# Nanobody against a STAS/SEC14 domain-containing protein from Myxococcales

The surface covered here is mostly helical, bordered by the strand at the target's N-terminus. It mixes acidic side chains with greasy ones, so a binder has to offer both polar partners and hydrophobic cover. The target is a STAS/SEC14 domain-containing protein from Myxococcales, and the sequence shown may be one domain of it. The binder is a nanobody. All structures and outcomes below are computed, not measured; whether any design binds in reality is unknown.

Target: MTLWYFPGERIVRHEMHQYPGRETLEQVLMCGLELMREKGATKWLSDDRAGGALPRSHHEWGQNIWAPQAIAAGWRYWALLPPAEAIGNANMNRLVEVYAAKGVTAQIFREVGSAYRWLCQADAPAQKRSVRSG

Starting nanobody: QVQLVESGGGLVQAGGSLRLSCAASGYTSSIYKVGWYRQAPGKERELVAGIFLRSGNTYYADSVKGRFTISRDNAKNTVYLQMNSLKPEDTAVYYCAAVLDIRSFELYWGQGTQVTVSS

Predicted complex (target, then binder):
Amino acid sequence: MTLWYFPGERIVRHEMHQYPGRETLEQVLMCGLELMREKGATKWLSDDRAGGALPRSHHEWGQNIWAPQAIAAGWRYWALLPPAEAIGNANMNRLVEVYAAKGVTAQIFREVGSAYRWLCQADAPAQKRSVRSG
Amino acid sequence: QVQLVESGGGLVQAGGSLRLSCAASGYTSSIYKVGWYRQAPGKERELVAGIFLRSGNTYYADSVKGRFTISRDNAKNTVYLQMNSLKPEDTAVYYCAAVLDIRSFELYWGQGTQVTVSS
Repeated sequence: MTLWYFPGERIVRHEMHQYPGRETLEQVLMCGLELMREKGATKWLSDDRAGGALPRSHHEWGQNIWAPQAIAAGWRYWALLPPAEAIGNANMNRLVEVYAAKGVTAQIFREVGSAYRWLCQADAPAQKRSVRSG
Repeated sequence: QVQLVESGGGLVQAGGSLRLSCAASGYTSSIYKVGWYRQAPGKERELVAGIFLRSGNTYYADSVKGRFTISRDNAKNTVYLQMNSLKPEDTAVYYCAAVLDIRSFELYWGQGTQVTVSS
């Protein structure tokens, strides 16, 4: 996995090159959380296109351990690129709704460029935020 | 390279305390974070606690919050896990692990130290 920080836009991005195993993934996510704290970032780009389905125990860890701390650190916007076979999946729509209830505006993308542009505009005035590409 | 050596494990009665140490040697200035993990027989290895060496920020598994404290002594290149109010379910081999480069996410593991909590 690669962890990136975009300082102009204050975006934290992770990119899966393959599923790295639970222990490595949790450590990456905790390191990205520390970057959000250090840099005052509110925007996260998850590039999971090369990953795969995550174990249920990891989803539970993410919701119960990682997400509350990320939200407390100021996490507000989430762009997700899932594996291609997951696009249009009802579980992805449910995920967006779950995180919206926690105060995190989430959106699913097929392409990195669209996800990046959406995050750049996510905290702009409302008429600018209506510009979407996907 | 970094080498990690755990110490401080042993047998203790429920309600007791132990302090684990993770001593680091080699290229220790490159360590970004240190974590404690544990593995009980028949279970997957799980995160216990972690500390970011630059900021001092810490995090804990829910099962140990309020009972365990992770800390550091940068002068000794050592990270500690203070374990209080120990329970039989805390019985496991405890491992420390270090992350050196956040871009590659290479993990350096110690050999482990046994903690046994008797009722």

Residues are counted sequentially along each chain, not by an antibody numbering scheme. At the start, the binder's Y32 and K33 (CDR1), F52 (CDR2), and I102 and F105 (CDR3) all rest against target C31. S55 and N57 in CDR2 hydrogen-bond to target E34, and framework R45 forms a salt bridge with target E23. Each trial alters the template, meaning the best design so far.

## 1. R103H and F105I

Both mutations sit in CDR3. In the template, R103 only grazes target M1, T2 and L3, while F105 is buried against target L3, Q27, V28 and C31. The double mutant underperforms the template in silico by a wide margin, and the template stays as it is. The model finds no reliable placement for the variant, so there are no new contacts to read. Isoleucine lacks the aromatic ring of F105, which may matter, but the pair cannot be separated.

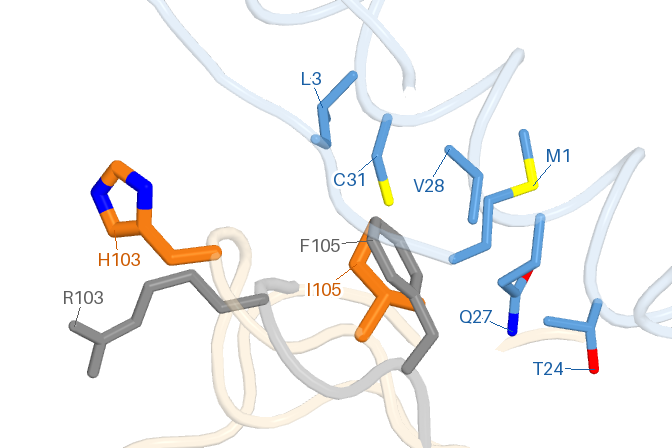
Close-up of R103H and F105I near target M1, L3, T24, Q27, V28 and C31, with old side chains gray, new ones orange and target residues blue. Only one of the repeated predictions is pictured each time, with dashes for its possible hydrogen bonds; a bond that most other predictions lack is treated as absent in the text.

## 2. F52Y and N57R

These two CDR2 mutations alter neighboring parts of the interface. F52 lies against target M30, C31 and E34; N57 hydrogen-bonds to E34 and also rests on it. The calculation strongly disfavors the pair, so neither mutation is kept. The predicted pose is too uncertain to assign contacts. One possible reason is that Y52 brings a polar hydroxyl to a largely hydrophobic spot, though N57R could equally be responsible.

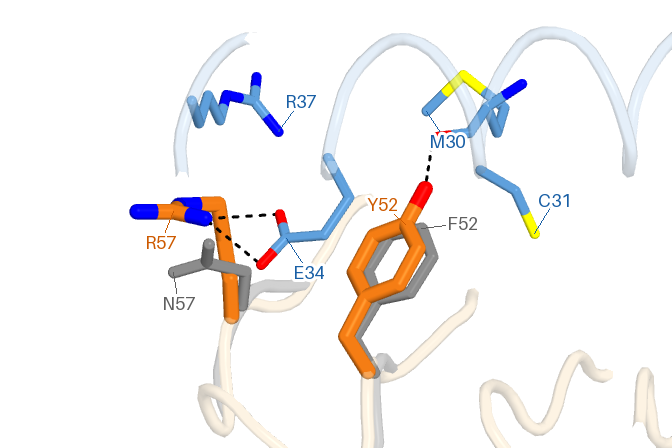
Close-up of F52Y and N57R with target M30, C31, E34 and R37.

## 3. S55I and V99A

S55 in CDR2 hydrogen-bonds to target E34, and V99 in CDR3 makes only slight contact with target Q27. With both replaced, the design is expected to be a much weaker binder than the template, which is retained. No dependable pose emerges. Isoleucine's side chain cannot hydrogen-bond to E34, a plausible cost at position 55, but V99A changes at the same time and its share is unknown.

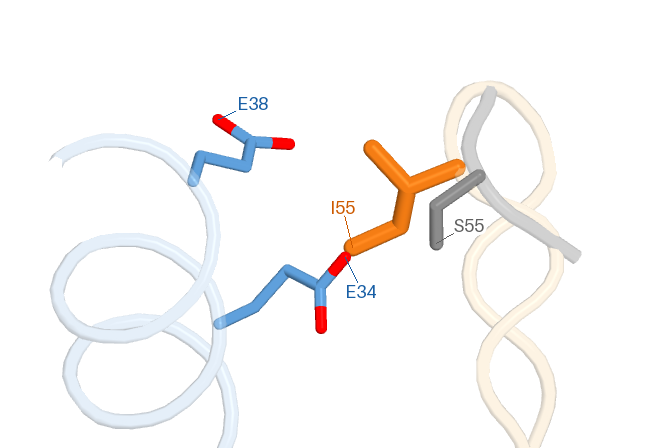
Close-up of S55I, laid onto the template's pose, with target E34 and E38.

## 4. Y32V and N57G

Here CDR1 and CDR2 change together. Y32 rests against target C31, and N57 both hydrogen-bonds to target E34 and lies against it. The variant falls far short of the template in the calculation, and the template carries on unchanged. Its placement on the target is not predicted with confidence. Glycine has no side chain with which to replace N57's contact, which may contribute; the smaller, non-aromatic V32 is another candidate.

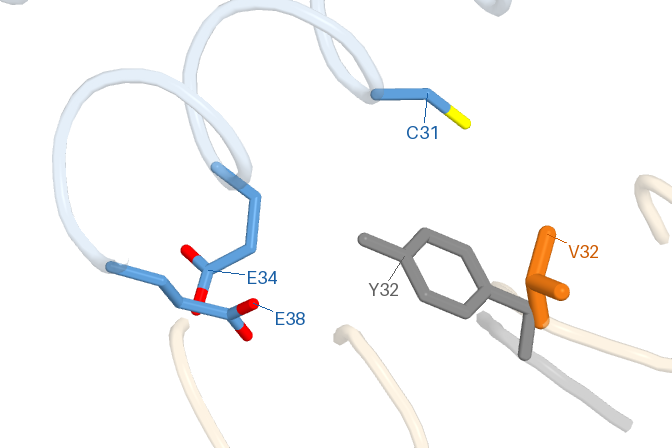
Close-up of Y32V with target C31, E34 and E38.

## 5. F52H and S55N

Both mutations fall in CDR2. F52 covers target M30, C31 and E34, while S55 hydrogen-bonds to E34. This pair is heavily disfavored by the calculation, leaving the template in place. Again, no trustworthy contacts can be listed. Histidine is more polar than phenylalanine and so may suit M30 and C31 less well. Asparagine can still hydrogen-bond, so lost polarity does not explain any cost at position 55.

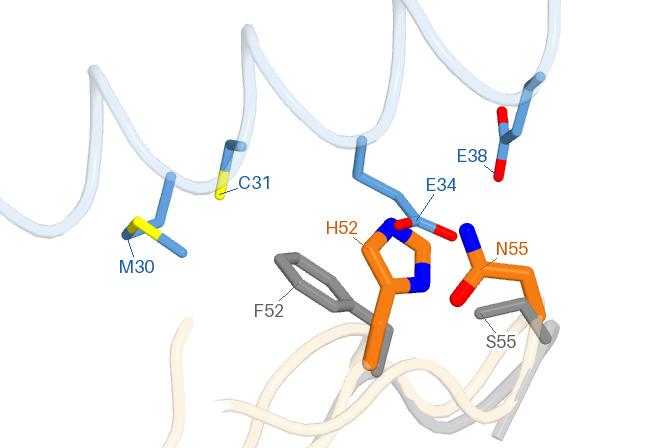
Close-up of F52H and S55N, laid onto the template's pose, with target M30, C31, E34 and E38.

## 6. Y32F and F105L

Y32F in CDR1 removes a hydroxyl but keeps the ring; F105L in CDR3 replaces a ring with a branched aliphatic chain. Y32 touches target C31, and F105 touches target L3, Q27, V28 and C31. Together they make a design that underperforms the template in silico by a large margin, and they are dropped. The model settles on no clear pose. Since F32 and L105 both remain hydrophobic, the template's contacts do not readily explain so large a drop.

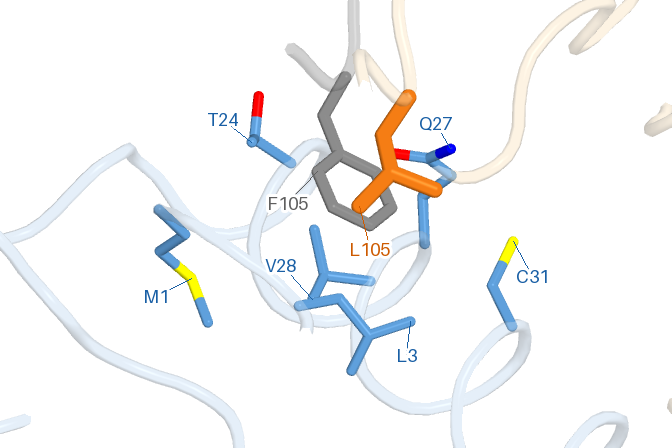
Close-up of F105L with target M1, L3, T24, Q27, V28 and C31.

## 7. Y32A and Y59F

Y32 in CDR1 leans on target C31, and Y59 in CDR2 leans on target M30. Alanine removes most of the first side chain, whereas phenylalanine removes only a hydroxyl from the second. The pair is expected to be a far weaker binder, and the template stands. The variant's position on the target is unresolved. Losing the bulk of Y32 is the more obvious possible cause, but this trial does not isolate it.

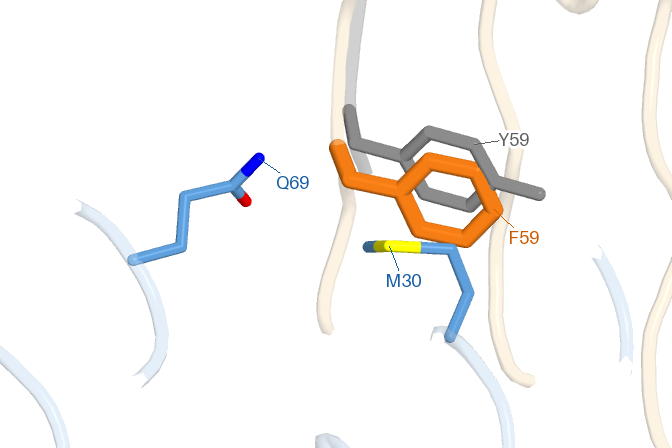
Close-up of Y59F with target M30 and Q69.

## 8. K33A and R103H

K33 in CDR1 lies against target C31; R103 in CDR3 lightly touches target M1, T2 and L3. The pair outperforms the template in silico, so K33A and R103H are both carried forward. A33 now just brushes target Q27. H103 hydrogen-bonds to the backbone of target L3 with its side chain, and the two residues' backbones also bond to each other. Y59 gains a hydrogen bond to Q27, while N57 no longer rests on E34. The new tie to the target's strand probably helps, though K33A may contribute as much.

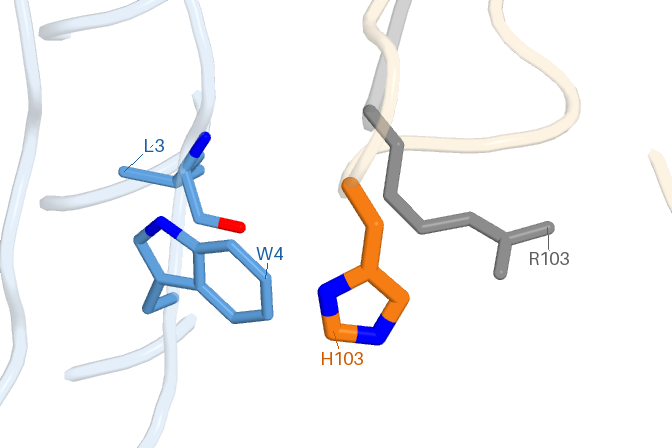
Close-up of R103H with target L3 and W4.

## 9. Y32H and Y59S

In the new template, Y32 (CDR1) lies against target C31, E34 and E38 and hydrogen-bonds to E38. Y59 (CDR2) hydrogen-bonds to target Q27 and covers M30. Changing both is strongly disfavored by the calculation, so the template is kept. No confident arrangement is predicted. Serine is too small to offer the hydrophobic cover that Y59 gives M30, one likely cost, but the effect of Y32H cannot be separated from it.

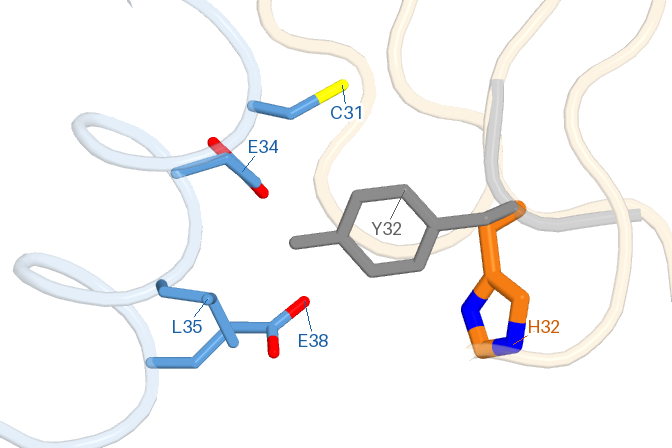
Close-up of Y32H, laid onto the template's pose, with target C31, E34, L35 and E38.

## 10. T58N and S104A

T58 in CDR2 skims target Q69, and S104 in CDR3 skims target M1. The calculation rates this variant about level with the template, and neither mutation is adopted. N58 has no lasting contact with the target, while A104 still touches M1 lightly. Both positions make little contact to begin with, which probably explains why changing them matters so little.

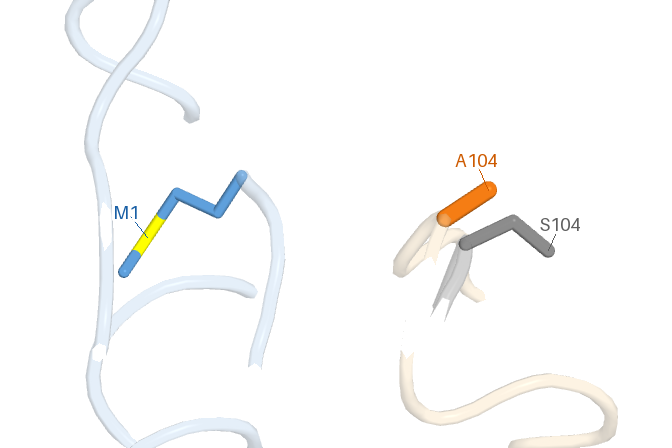
Close-up of S104A with target M1.

## 11. A33T and F105I

A33 in CDR1 has only slight contact with target Q27. F105 in CDR3 rests against target T24, Q27, V28 and C31. The double mutant is favored by the calculation over the template, and both mutations are carried forward. T33 lightly meets Q27 and C31, while I105 keeps V28 and C31. Elsewhere, E44 forms a salt bridge with target R22, R45's backbone hydrogen-bonds to R22, and L107 settles against E23.

This design differs from the one in trial 1 only at position 33, where threonine replaces lysine. H103 and I105 therefore appear to be tolerated once K33 is gone, perhaps because threonine is smaller and uncharged.

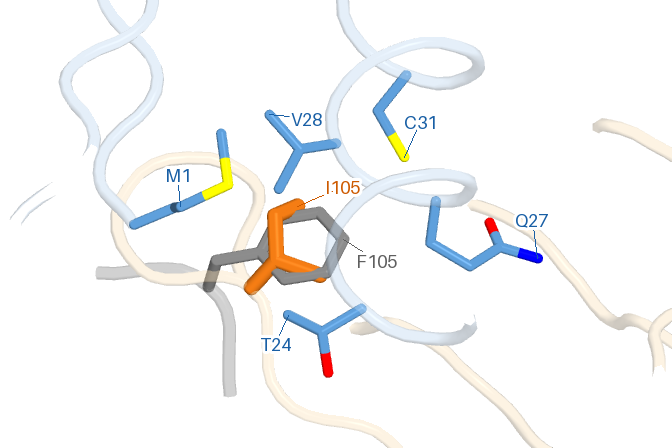
Close-up of F105I with target M1, T24, Q27, V28 and C31.

## 12. F52I and S104W

F52 in CDR2 covers target M30, C31 and E34, and S104 in CDR3 just reaches target M1. Together, the two mutations give a design expected to bind much more weakly than the template, which remains. Its pose is too uncertain to interpret. Isoleucine is hydrophobic but lacks F52's flat aromatic ring, a possible cause; the much bulkier W104 could also be to blame.

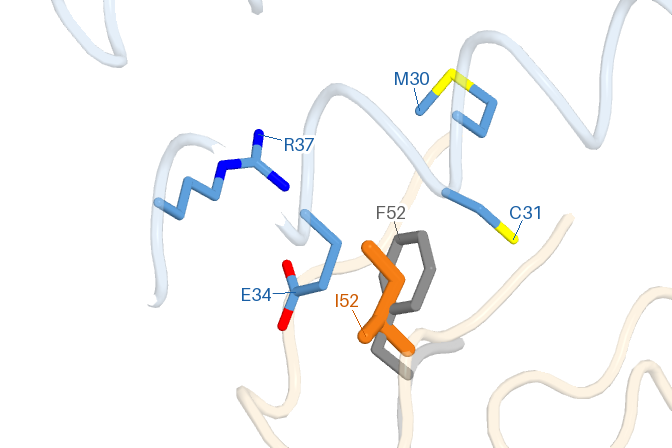
Close-up of F52I, laid onto the template's pose, with target M30, C31, E34 and R37.

## 13. H103G and I105L

Both mutations are in CDR3. H103 bonds to target L3 through its side chain and its backbone, while I105 sits against target V28 and C31. The variant trails the template by a wide margin in silico, and the template is unchanged. G103 keeps no stable contact. L105 moves to target T2, L3 and V28, and I102 picks up L3, but R45 loses its salt bridge with E23. Glycine's lack of a side chain probably costs part of the hold on L3; I105L may add to the loss.

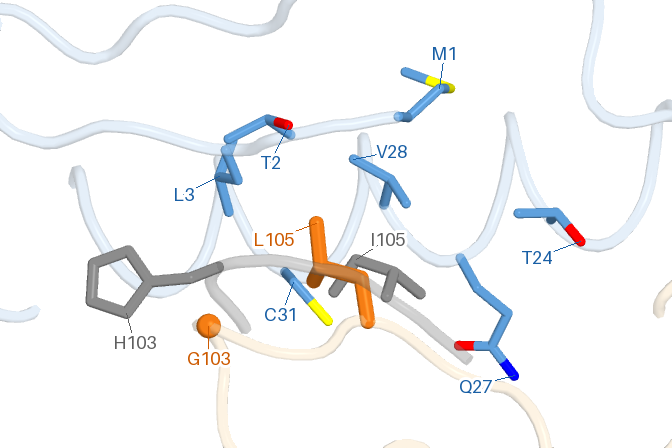
Close-up of H103G and I105L with target T2, L3, T24, Q27, V28, C31 and M1.

## 14. S55D and N57G

S55 and N57, both in CDR2, hydrogen-bond to target E34, and N57 also lies against target R37. Their joint replacement is disfavored by a large margin, so the template holds. The model offers no clear pose. Aspartate would bring a negative charge towards the negative E34, which likely repels it, although removing N57's side chain may also hurt.

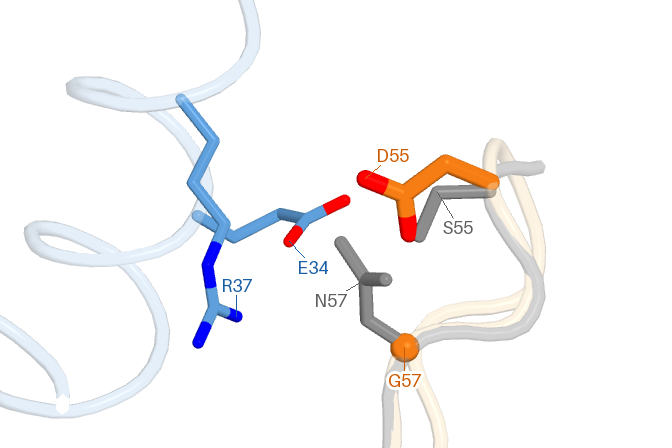
Close-up of S55D and N57G, laid onto the template's pose, with target E34 and R37.

## 15. Y32Q and R54Q

Y32 in CDR1 lies against target C31, E34 and E38 and hydrogen-bonds to E38. R54 in CDR2 forms a salt bridge with that same E38. With glutamine at both positions, the design is expected to be a much weaker binder, and the template is retained. Neither glutamine holds a stable contact. N57 comes to rest on E34 and I105 on L3, apparently without making up the difference. Neutral Q54 cannot form a salt bridge with E38, a likely part of the loss alongside that of Y32's ring.

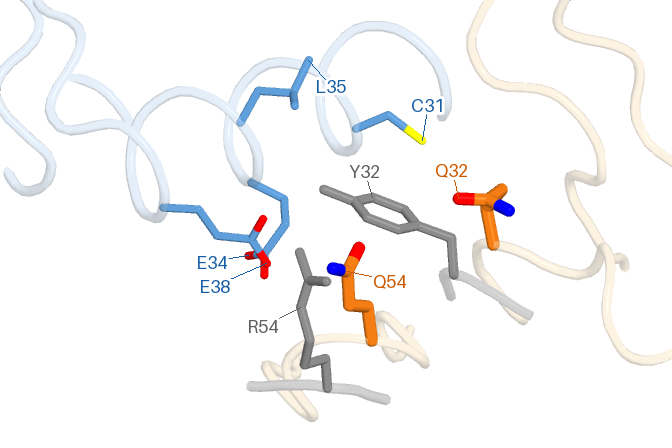
Close-up of Y32Q and R54Q with target C31, E34, L35 and E38.

## 16. T33A and G35S

Both mutations are in CDR1. T33 lightly touches target Q27 and C31, while G35 has no stable contact. The variant outperforms the template in silico, and both mutations are taken up. A33 retains a slight contact with C31, and S35 hydrogen-bonds to Q27. Y37 gains hydrogen bonds to E26 and to the backbone of E23, and L47 now rests on E26. The polar side chain of S35 probably helps by giving Q27 a partner, but T33A is not tested separately.

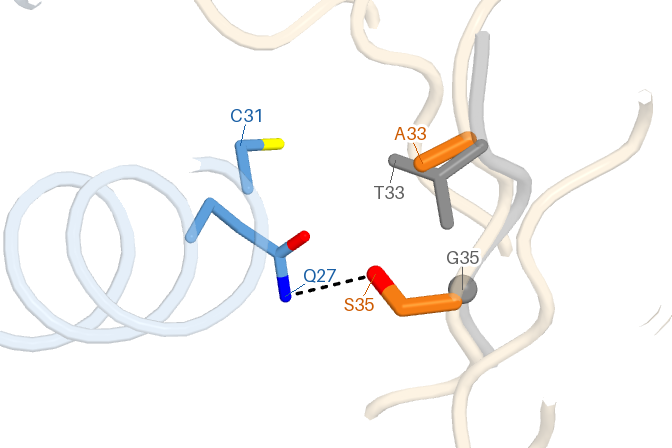
Close-up of T33A and G35S with target Q27 and C31.

## The best design

The design from trial 16 is the overall best. It carries K33A, G35S, R103H and F105I relative to the start, and is expected to be a much stronger binder than the starting nanobody. Its predicted interface is confident.

Final nanobody: QVQLVESGGGLVQAGGSLRLSCAASGYTSSIYAVSWYRQAPGKERELVAGIFLRSGNTYYADSVKGRFTISRDNAKNTVYLQMNSLKPEDTAVYYCAAVLDIHSIELYWGQGTQVTVSS

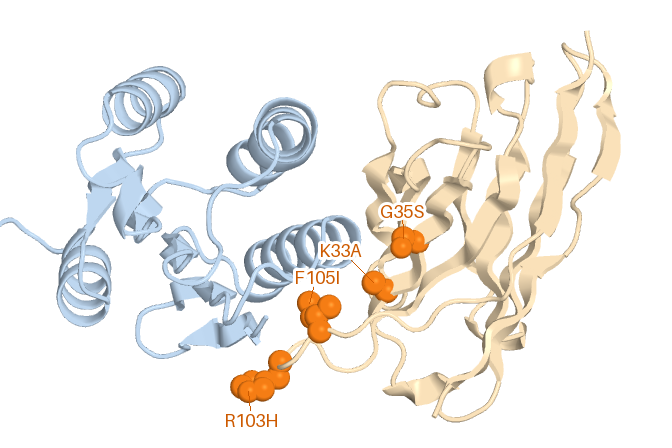
The whole final complex, with the target pale blue, the binder pale orange and the side chains that differ from the start shown as orange spheres.

## What this target wants from a binder

The predictions favor hydrophobic cover over target M30 and C31, framed by polar and charged partners for the surrounding glutamates. F52 supplies much of that cover, and tyrosine, histidine and isoleucine all appear there only in disfavored pairs. Y32 spans both needs, resting on C31 and E34 while hydrogen-bonding to E38. Five replacements for it fare badly, always alongside another mutation. Y59 is likewise best left as tyrosine, since it serves both M30 and Q27.

Around the acidic residues, the favored choices are S55 and N57 for E34, R54 for E38 and R45 for E23, with E44 answering the positive R22. An added negative charge near E34 looks risky, though S55D is tested only with N57G.

Position 33 favors a small, uncharged residue: lysine is the one to avoid, most clearly when H103 and I105 are present. Serine at 35 is a promising partner for Q27. In CDR3, H103 ties the binder to L3, and I105 suits V28 and C31 in this background, while leucine at 105 appears only in disfavored pairs. Positions 58 and 104 tolerate small changes, but offer little to gain. Because the mutations come in pairs, most of these preferences are best tested one at a time.